Antibody Fv designs against a Methanobrevibacter HEPN domain-containing protein

Target, a HEPN domain-containing protein from Methanobrevibacter: MEDIEEYEMGLPNGVGEAMLAHAIEKFDVKLEHSEFGPKLVGSYDELAKAKQFLADAIAERLKELEG

Starting Fv: VH: EVQLVESGGGLVQPGGSLRLSCAASGFTFSHFQMNWVRQAPGKGLEWVGEIKPKVLGSTTHYAESVKGRFTISRDDSKNSLYLQMNSLKTEDTAVYYCARERDPDIIYNDPRDYENPWGQGTTVTVSS VL: DIVMTQTPLSLSVTPGQPASISCKSSQSLDNIGFITLLNWVLQKPGQSPQRLIYEVSNRDSGVPDRFSGSGSGTDFTLKISRVEAEDVGVYYCMQELEGLTFGQGTKLEIK

The site combines a strand (Tyr7 to Gly10), nearby loop residues (Glu6, Pro12, Asn13) and a helical surface running from Tyr44 to Ile58. Antibody residues carry H: or L: for the heavy or light chain and are numbered sequentially along each, while target residues have no prefix. All structures and outcomes here are computed predictions, and none is confirmed by experiment. Each design adds a mutation to the working design, meaning the best so far, and is compared with it.

H:V55W replaces a CDR-H2 valine that rests against the target's Asp45 and Lys49. With this mutation, predicted affinity falls. The tryptophan variant cannot be placed on the target with confidence, so the idea that its ring is too bulky remains a guess.

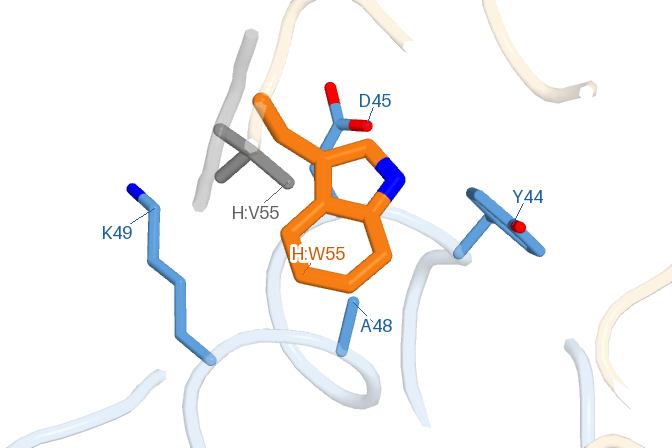
H:V55W, with the old side chain in gray, the new one in orange, and target residues Tyr44, Asp45, Ala48 and Lys49 in blue. The close-ups each come from a single predicted structure, whose polar contacts are dashed; the discussion ignores those that don't recur across predictions.

H:V55N puts asparagine in place of the same valine beside Asp45 and Lys49. Incorporating it is expected to reduce affinity, and the valine stays. Again no reliable pose emerges. Taken together, the two replacements suggest that this spot prefers a side chain that is both compact and nonpolar.

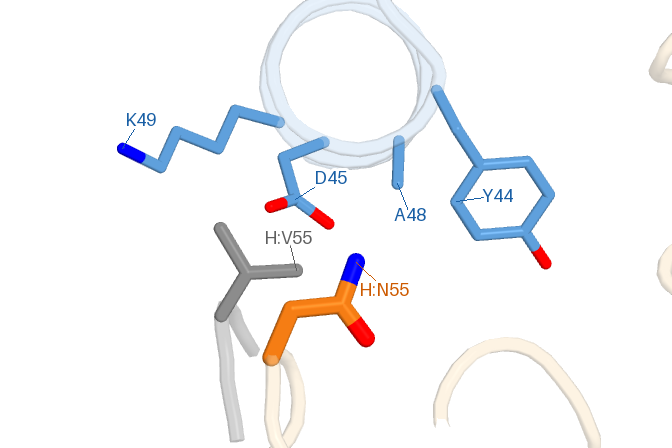
H:V55N with target residues Tyr44, Asp45, Ala48 and Lys49.

L:F34G removes a CDR-L1 ring that lies against Pro12 and Lys51. This variant is predicted to bind far better and becomes the working design. The glycine only grazes Asn13, but L:Ile32 now meets Pro12 and forms a backbone-to-backbone hydrogen bond with Asn13, while H:Leu56 reaches Ala48. The ring may have held the loop away from the target, or glycine may allow a backbone turn that seats its neighbors better.

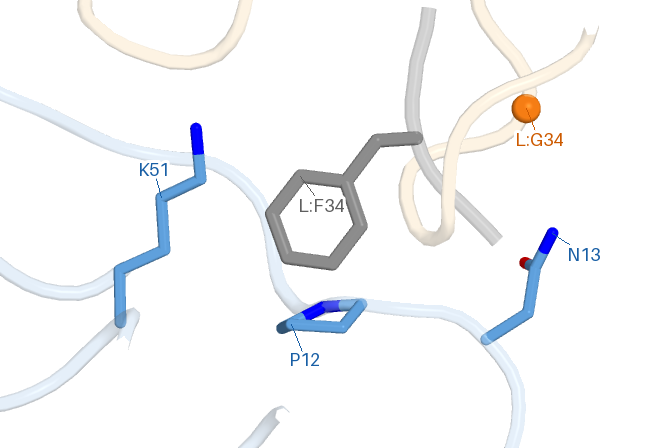
L:F34G with target residues Pro12, Asn13 and Lys51.

L:G33D adds an acidic side chain at the adjacent glycine, which lightly brushes Pro12 and Asn13. The mutation is predicted to impair binding and is dropped. The aspartate does contact Pro12, but proline offers its charge no partner, and the loop probably loses useful backbone freedom.

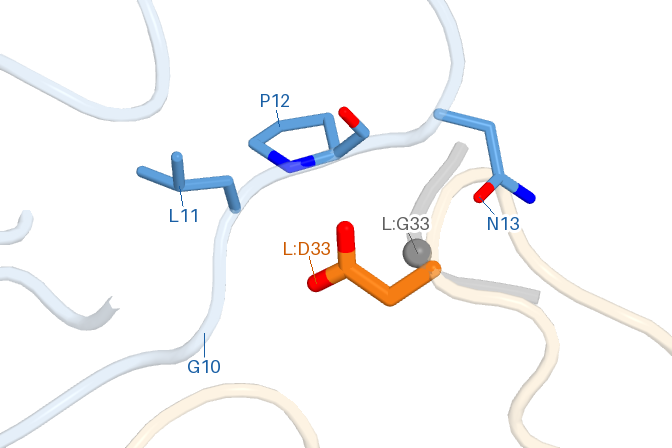
L:G33D with target residues Gly10, Leu11, Pro12 and Asn13.

H:N116G changes a CDR-H3 asparagine that has no stable contact with the target. There is reason to expect that it makes binding stronger, and it joins the working design. The glycine makes no stable contact either, so contacts do not explain the gain. An effect on loop shape is possible.

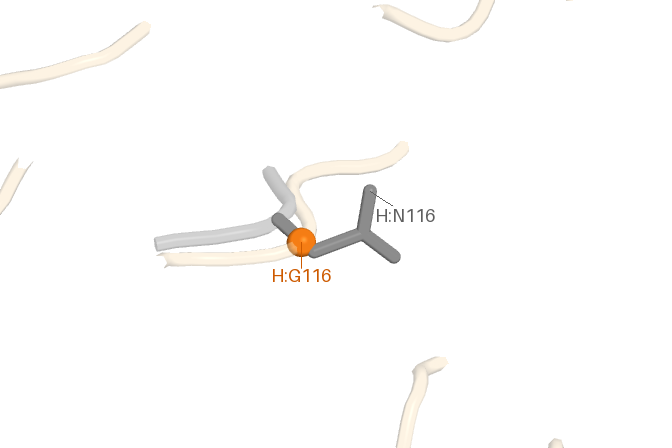
H:N116G, with no target residue near enough to draw.

L:I32G strips away a side chain that touches Pro12, Ala55 and Ile58, at the residue whose backbone pairs with that of Asn13. Modelled affinity drops, so the isoleucine is kept. Glycine still hydrogen bonds to Asn13 through its backbone but leaves the nonpolar patch uncovered, which likely accounts for the loss. Elsewhere, H:Tyr108 gains contact with Tyr7 and loses a hydrogen bond to Tyr44.

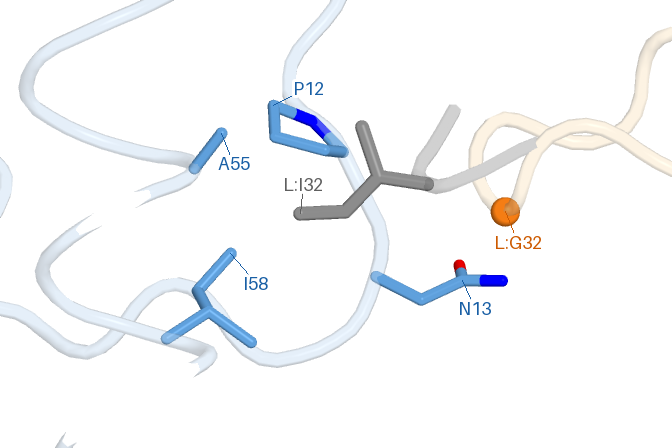
L:I32G with target residues Pro12, Asn13, Ala55 and Ile58.

L:E96T replaces a CDR-L3 glutamate that does not consistently touch the target. Incorporating it is expected to leave affinity about the same, and it is not carried forward. Threonine also stays out of steady contact, so the charge here seems to matter little.

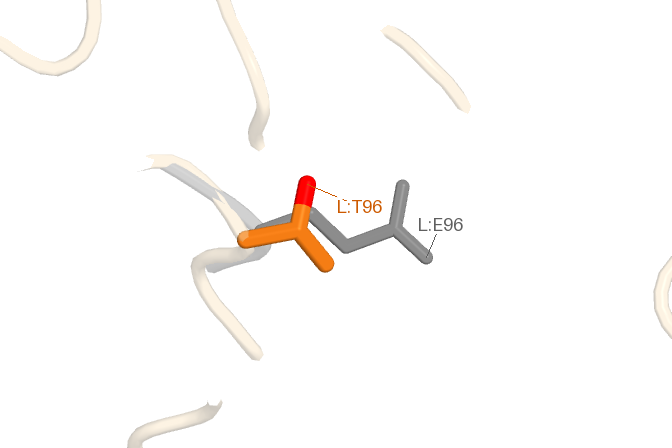
L:E96T, with no target residue in drawing range.

H:L56W enlarges the CDR-H2 leucine that sits on Ala48. The variant binds worse in the prediction and is set aside. Tryptophan touches both Ala48 and Gln52, and H:Val55, H:Ile106 and H:Tyr108 pick up Ala48, Leu47 and Tyr7, respectively. However, H:Asp103 no longer packs against Lys51, and H:Tyr108 loses its hydrogen bond to Tyr44. Making room for the ring appears to disturb interactions worth more than those it adds.

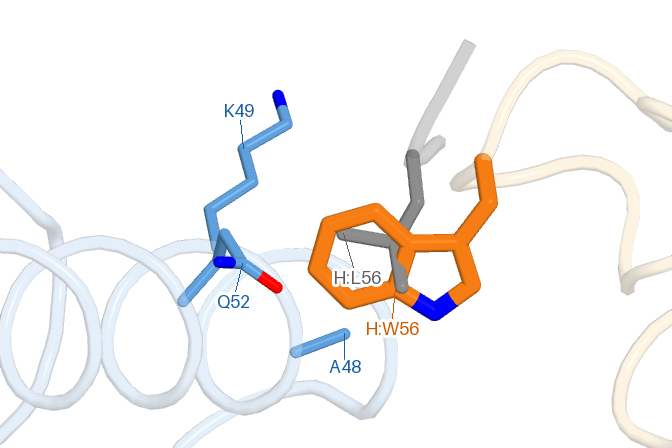
H:L56W with target residues Ala48, Lys49 and Gln52.

H:D105E lengthens a CDR-H3 aspartate that lies against Lys51 and forms a salt bridge with it. The mutation is computed to impair binding, so aspartate remains. Glutamate keeps the bridge and also touches Met9, while H:Ile106 gains Met9 and Leu47. These contacts do not explain the decline, though a longer, more flexible side chain may cost more to hold in place.

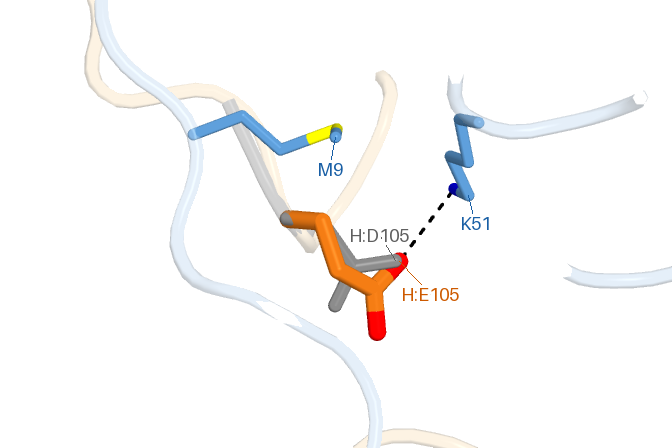
H:D105E with target residues Met9 and Lys51.

H:D103V substitutes valine for the other aspartate that contacts Lys51 and pairs with its charge. Binding is expected to be far weaker, and the mutation is dropped. The variant has no dependable pose. Valine cannot form a salt bridge, so losing the charge pairing with Lys51 is the likely cause.

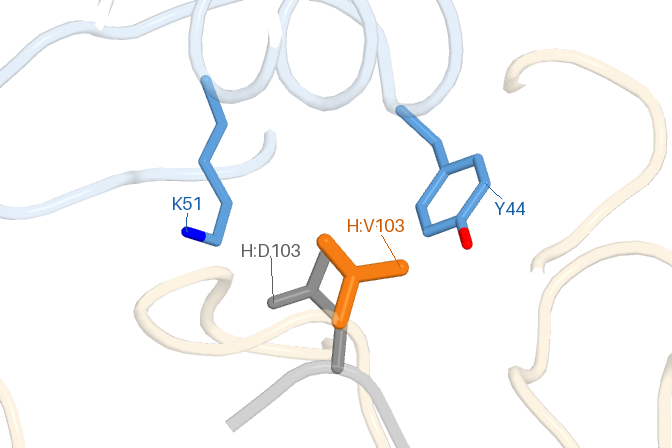
H:D103V with target residues Tyr44 and Lys51.

H:Y108S shrinks a CDR-H3 tyrosine that, in the working design, leans on the target's Tyr44 and hydrogen bonds to it. Predicted affinity rises with this mutation, and it is carried forward. Serine contacts Tyr7, and H:Ile106 extends its packing to Leu47 and Ala48. The smaller residue plausibly lets that isoleucine settle against the helix, outweighing the lost hydrogen bond.

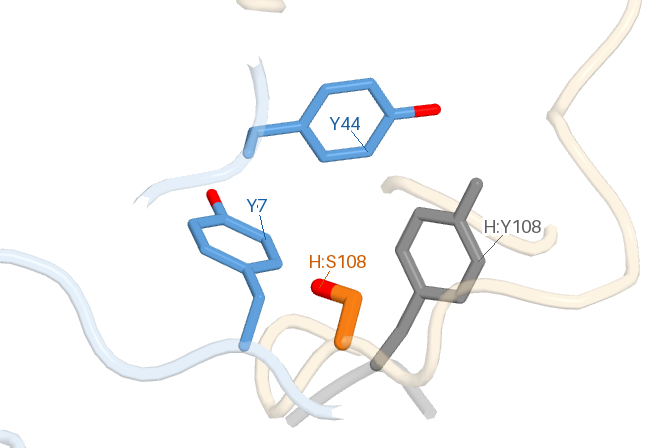
H:Y108S with target residues Tyr7 and Tyr44.

L:D30V exchanges a CDR-L1 aspartate that has no lasting target contact. Incorporating it is not expected to alter affinity much, and the working design stands. Although close in sequence to L:Ile32, the valine finds no steady partner on the target.

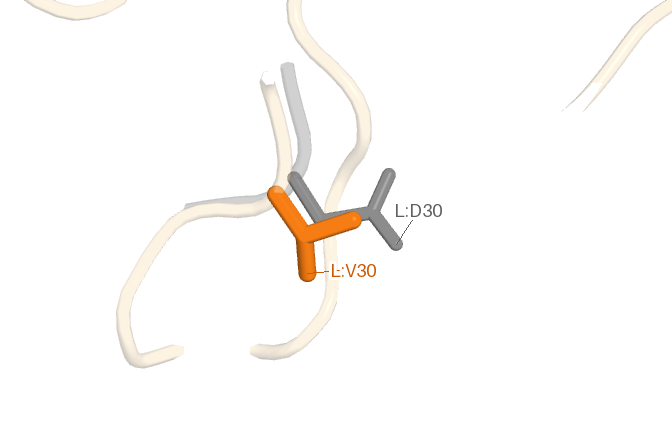
L:D30V, with no target residue close enough to show.

L:N58K puts a positive charge in CDR-L2, at an asparagine that does not steadily engage the target. The variant is predicted to bind about equally and is not kept. The target is acidic overall, but the lysine makes no stable contact and is probably too distant to benefit.

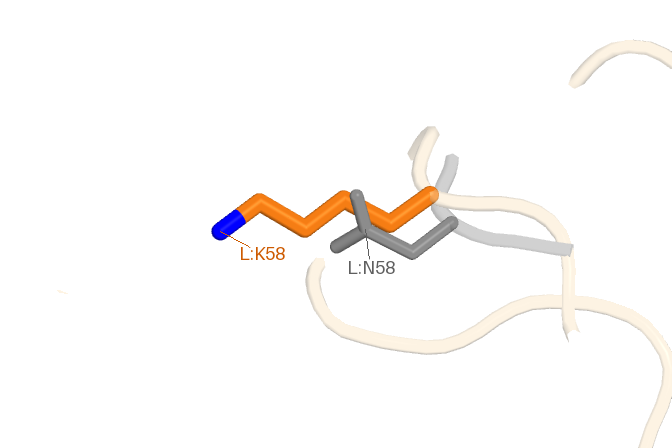
L:N58K, with no target residue near enough to appear.

L:E96T is now made in the working design that carries H:Y108S, where the glutamate still lacks a stable contact. Once more it makes little difference to predicted binding and is left out. Threonine again finds no steady partner, consistent with a position outside the interface.

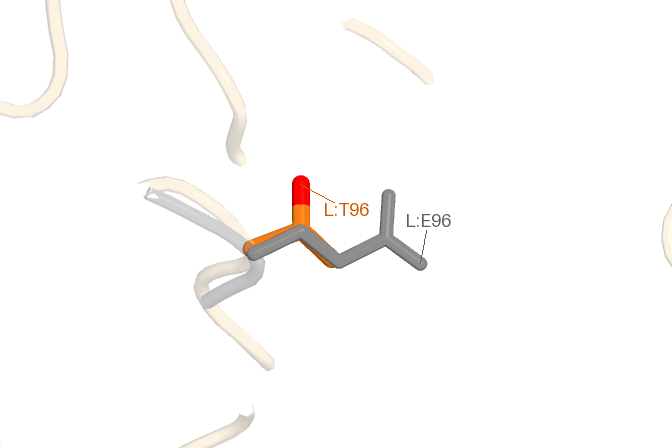
L:E96T, with no target residue close enough to draw.

H:D105E is also repeated in this background, where the aspartate still touches Lys51 and bridges to it. There is again reason to expect weaker binding, and aspartate is retained. Glutamate preserves both interactions, but L:Ile32 loses touch with Ala55. The same result in two backgrounds suggests that the length of the acid matters even when its charge is unchanged.

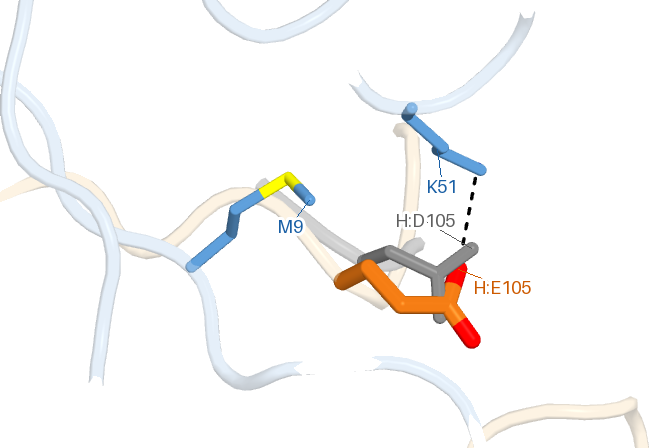
H:D105E beside target residues Met9 and Lys51.

H:I107T alters a CDR-H3 isoleucine that rests on Glu8 and shares a backbone-to-backbone hydrogen bond with it. Computed affinity holds roughly steady, and the isoleucine stays. Threonine makes the same contacts. The position probably works mainly through its backbone, and both residues are beta-branched, which suits pairing with a strand.

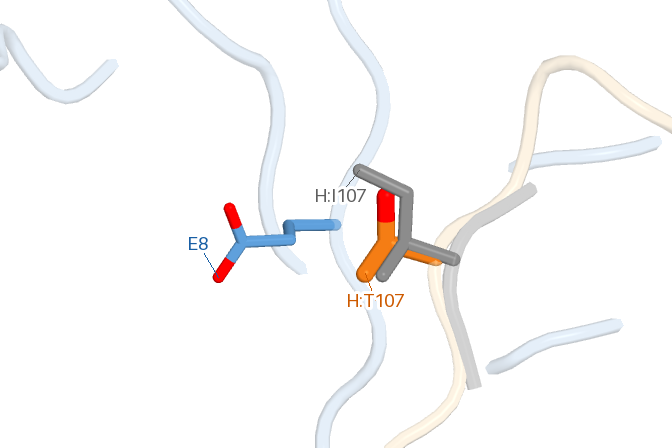
H:I107T with target residue Glu8.

H:D105T puts a neutral, polar side chain in place of the aspartate bridged to Lys51. Incorporating it is predicted to reduce affinity sharply, so it is dropped. Threonine touches Pro12 and Lys51 and hydrogen bonds to the lysine through both side chain and backbone, but the salt bridge is gone and the antibody shifts on the target. H:His31 loses its contact with Tyr7 and its backbone hydrogen bond to Tyr44. H:Val55 leaves Asp45 and gains Ala48 and Lys51, and H:Leu56 also meets Lys51. Alongside the glutamate results, this suggests that the position needs both negative charge and short reach.

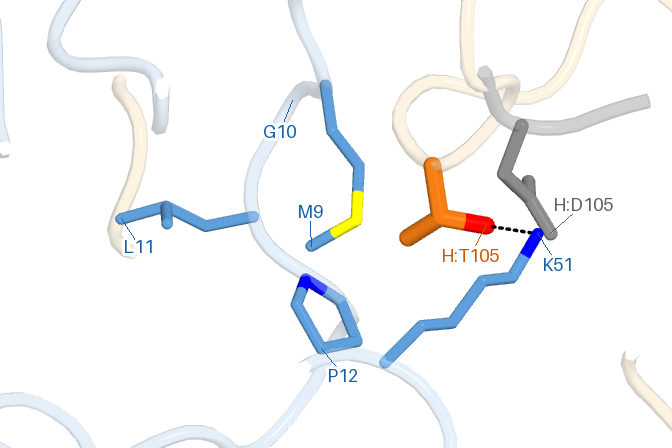
H:D105T with target residues Met9, Gly10, Leu11, Pro12 and Lys51.

The best design overall carries L:F34G, H:N116G and H:Y108S. It is predicted to bind far better than the starting Fv, and its interface is modelled with confidence.

Final Fv: VH: EVQLVESGGGLVQPGGSLRLSCAASGFTFSHFQMNWVRQAPGKGLEWVGEIKPKVLGSTTHYAESVKGRFTISRDDSKNSLYLQMNSLKTEDTAVYYCARERDPDIISNDPRDYEGPWGQGTTVTVSS VL: DIVMTQTPLSLSVTPGQPASISCKSSQSLDNIGGITLLNWVLQKPGQSPQRLIYEVSNRDSGVPDRFSGSGSGTDFTLKISRVEAEDVGVYYCMQELEGLTFGQGTKLEIK

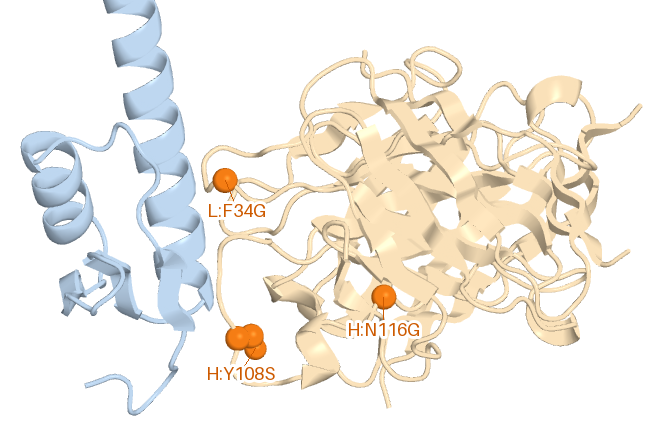
The whole final complex, with the target in pale blue, the antibody in pale orange and the side chains that differ from the start as orange spheres.

The predictions favor a binder that meets the target's Lys51 with aspartates at H:103 and H:105 and surrounds them with medium-sized aliphatic side chains. L:Ile32 covers Pro12, Ala55 and Ile58, H:Ile106 lies against Tyr7, Tyr44, Leu47 and Ala48, and H:Val55 and H:Leu56 together span Asp45, Ala48 and Lys49. Backbone hydrogen bonds tie H:His31 to Tyr44 and H:Ile107 to Glu8, with threonine serving about as well at H:107. Small residues are favored close to these contacts, namely glycine at L:33 and L:34 and serine at H:108, and glycine is also preferred away from the target at H:116.

The predictions argue against neutralizing either aspartate, lengthening H:Asp105, removing the side chain of L:Ile32, making H:55 polar, or placing large aromatic rings at H:55, H:56 or L:34. Charge changes at L:30, L:58 and L:96, which lack steady target contacts, bring no clear predicted gain.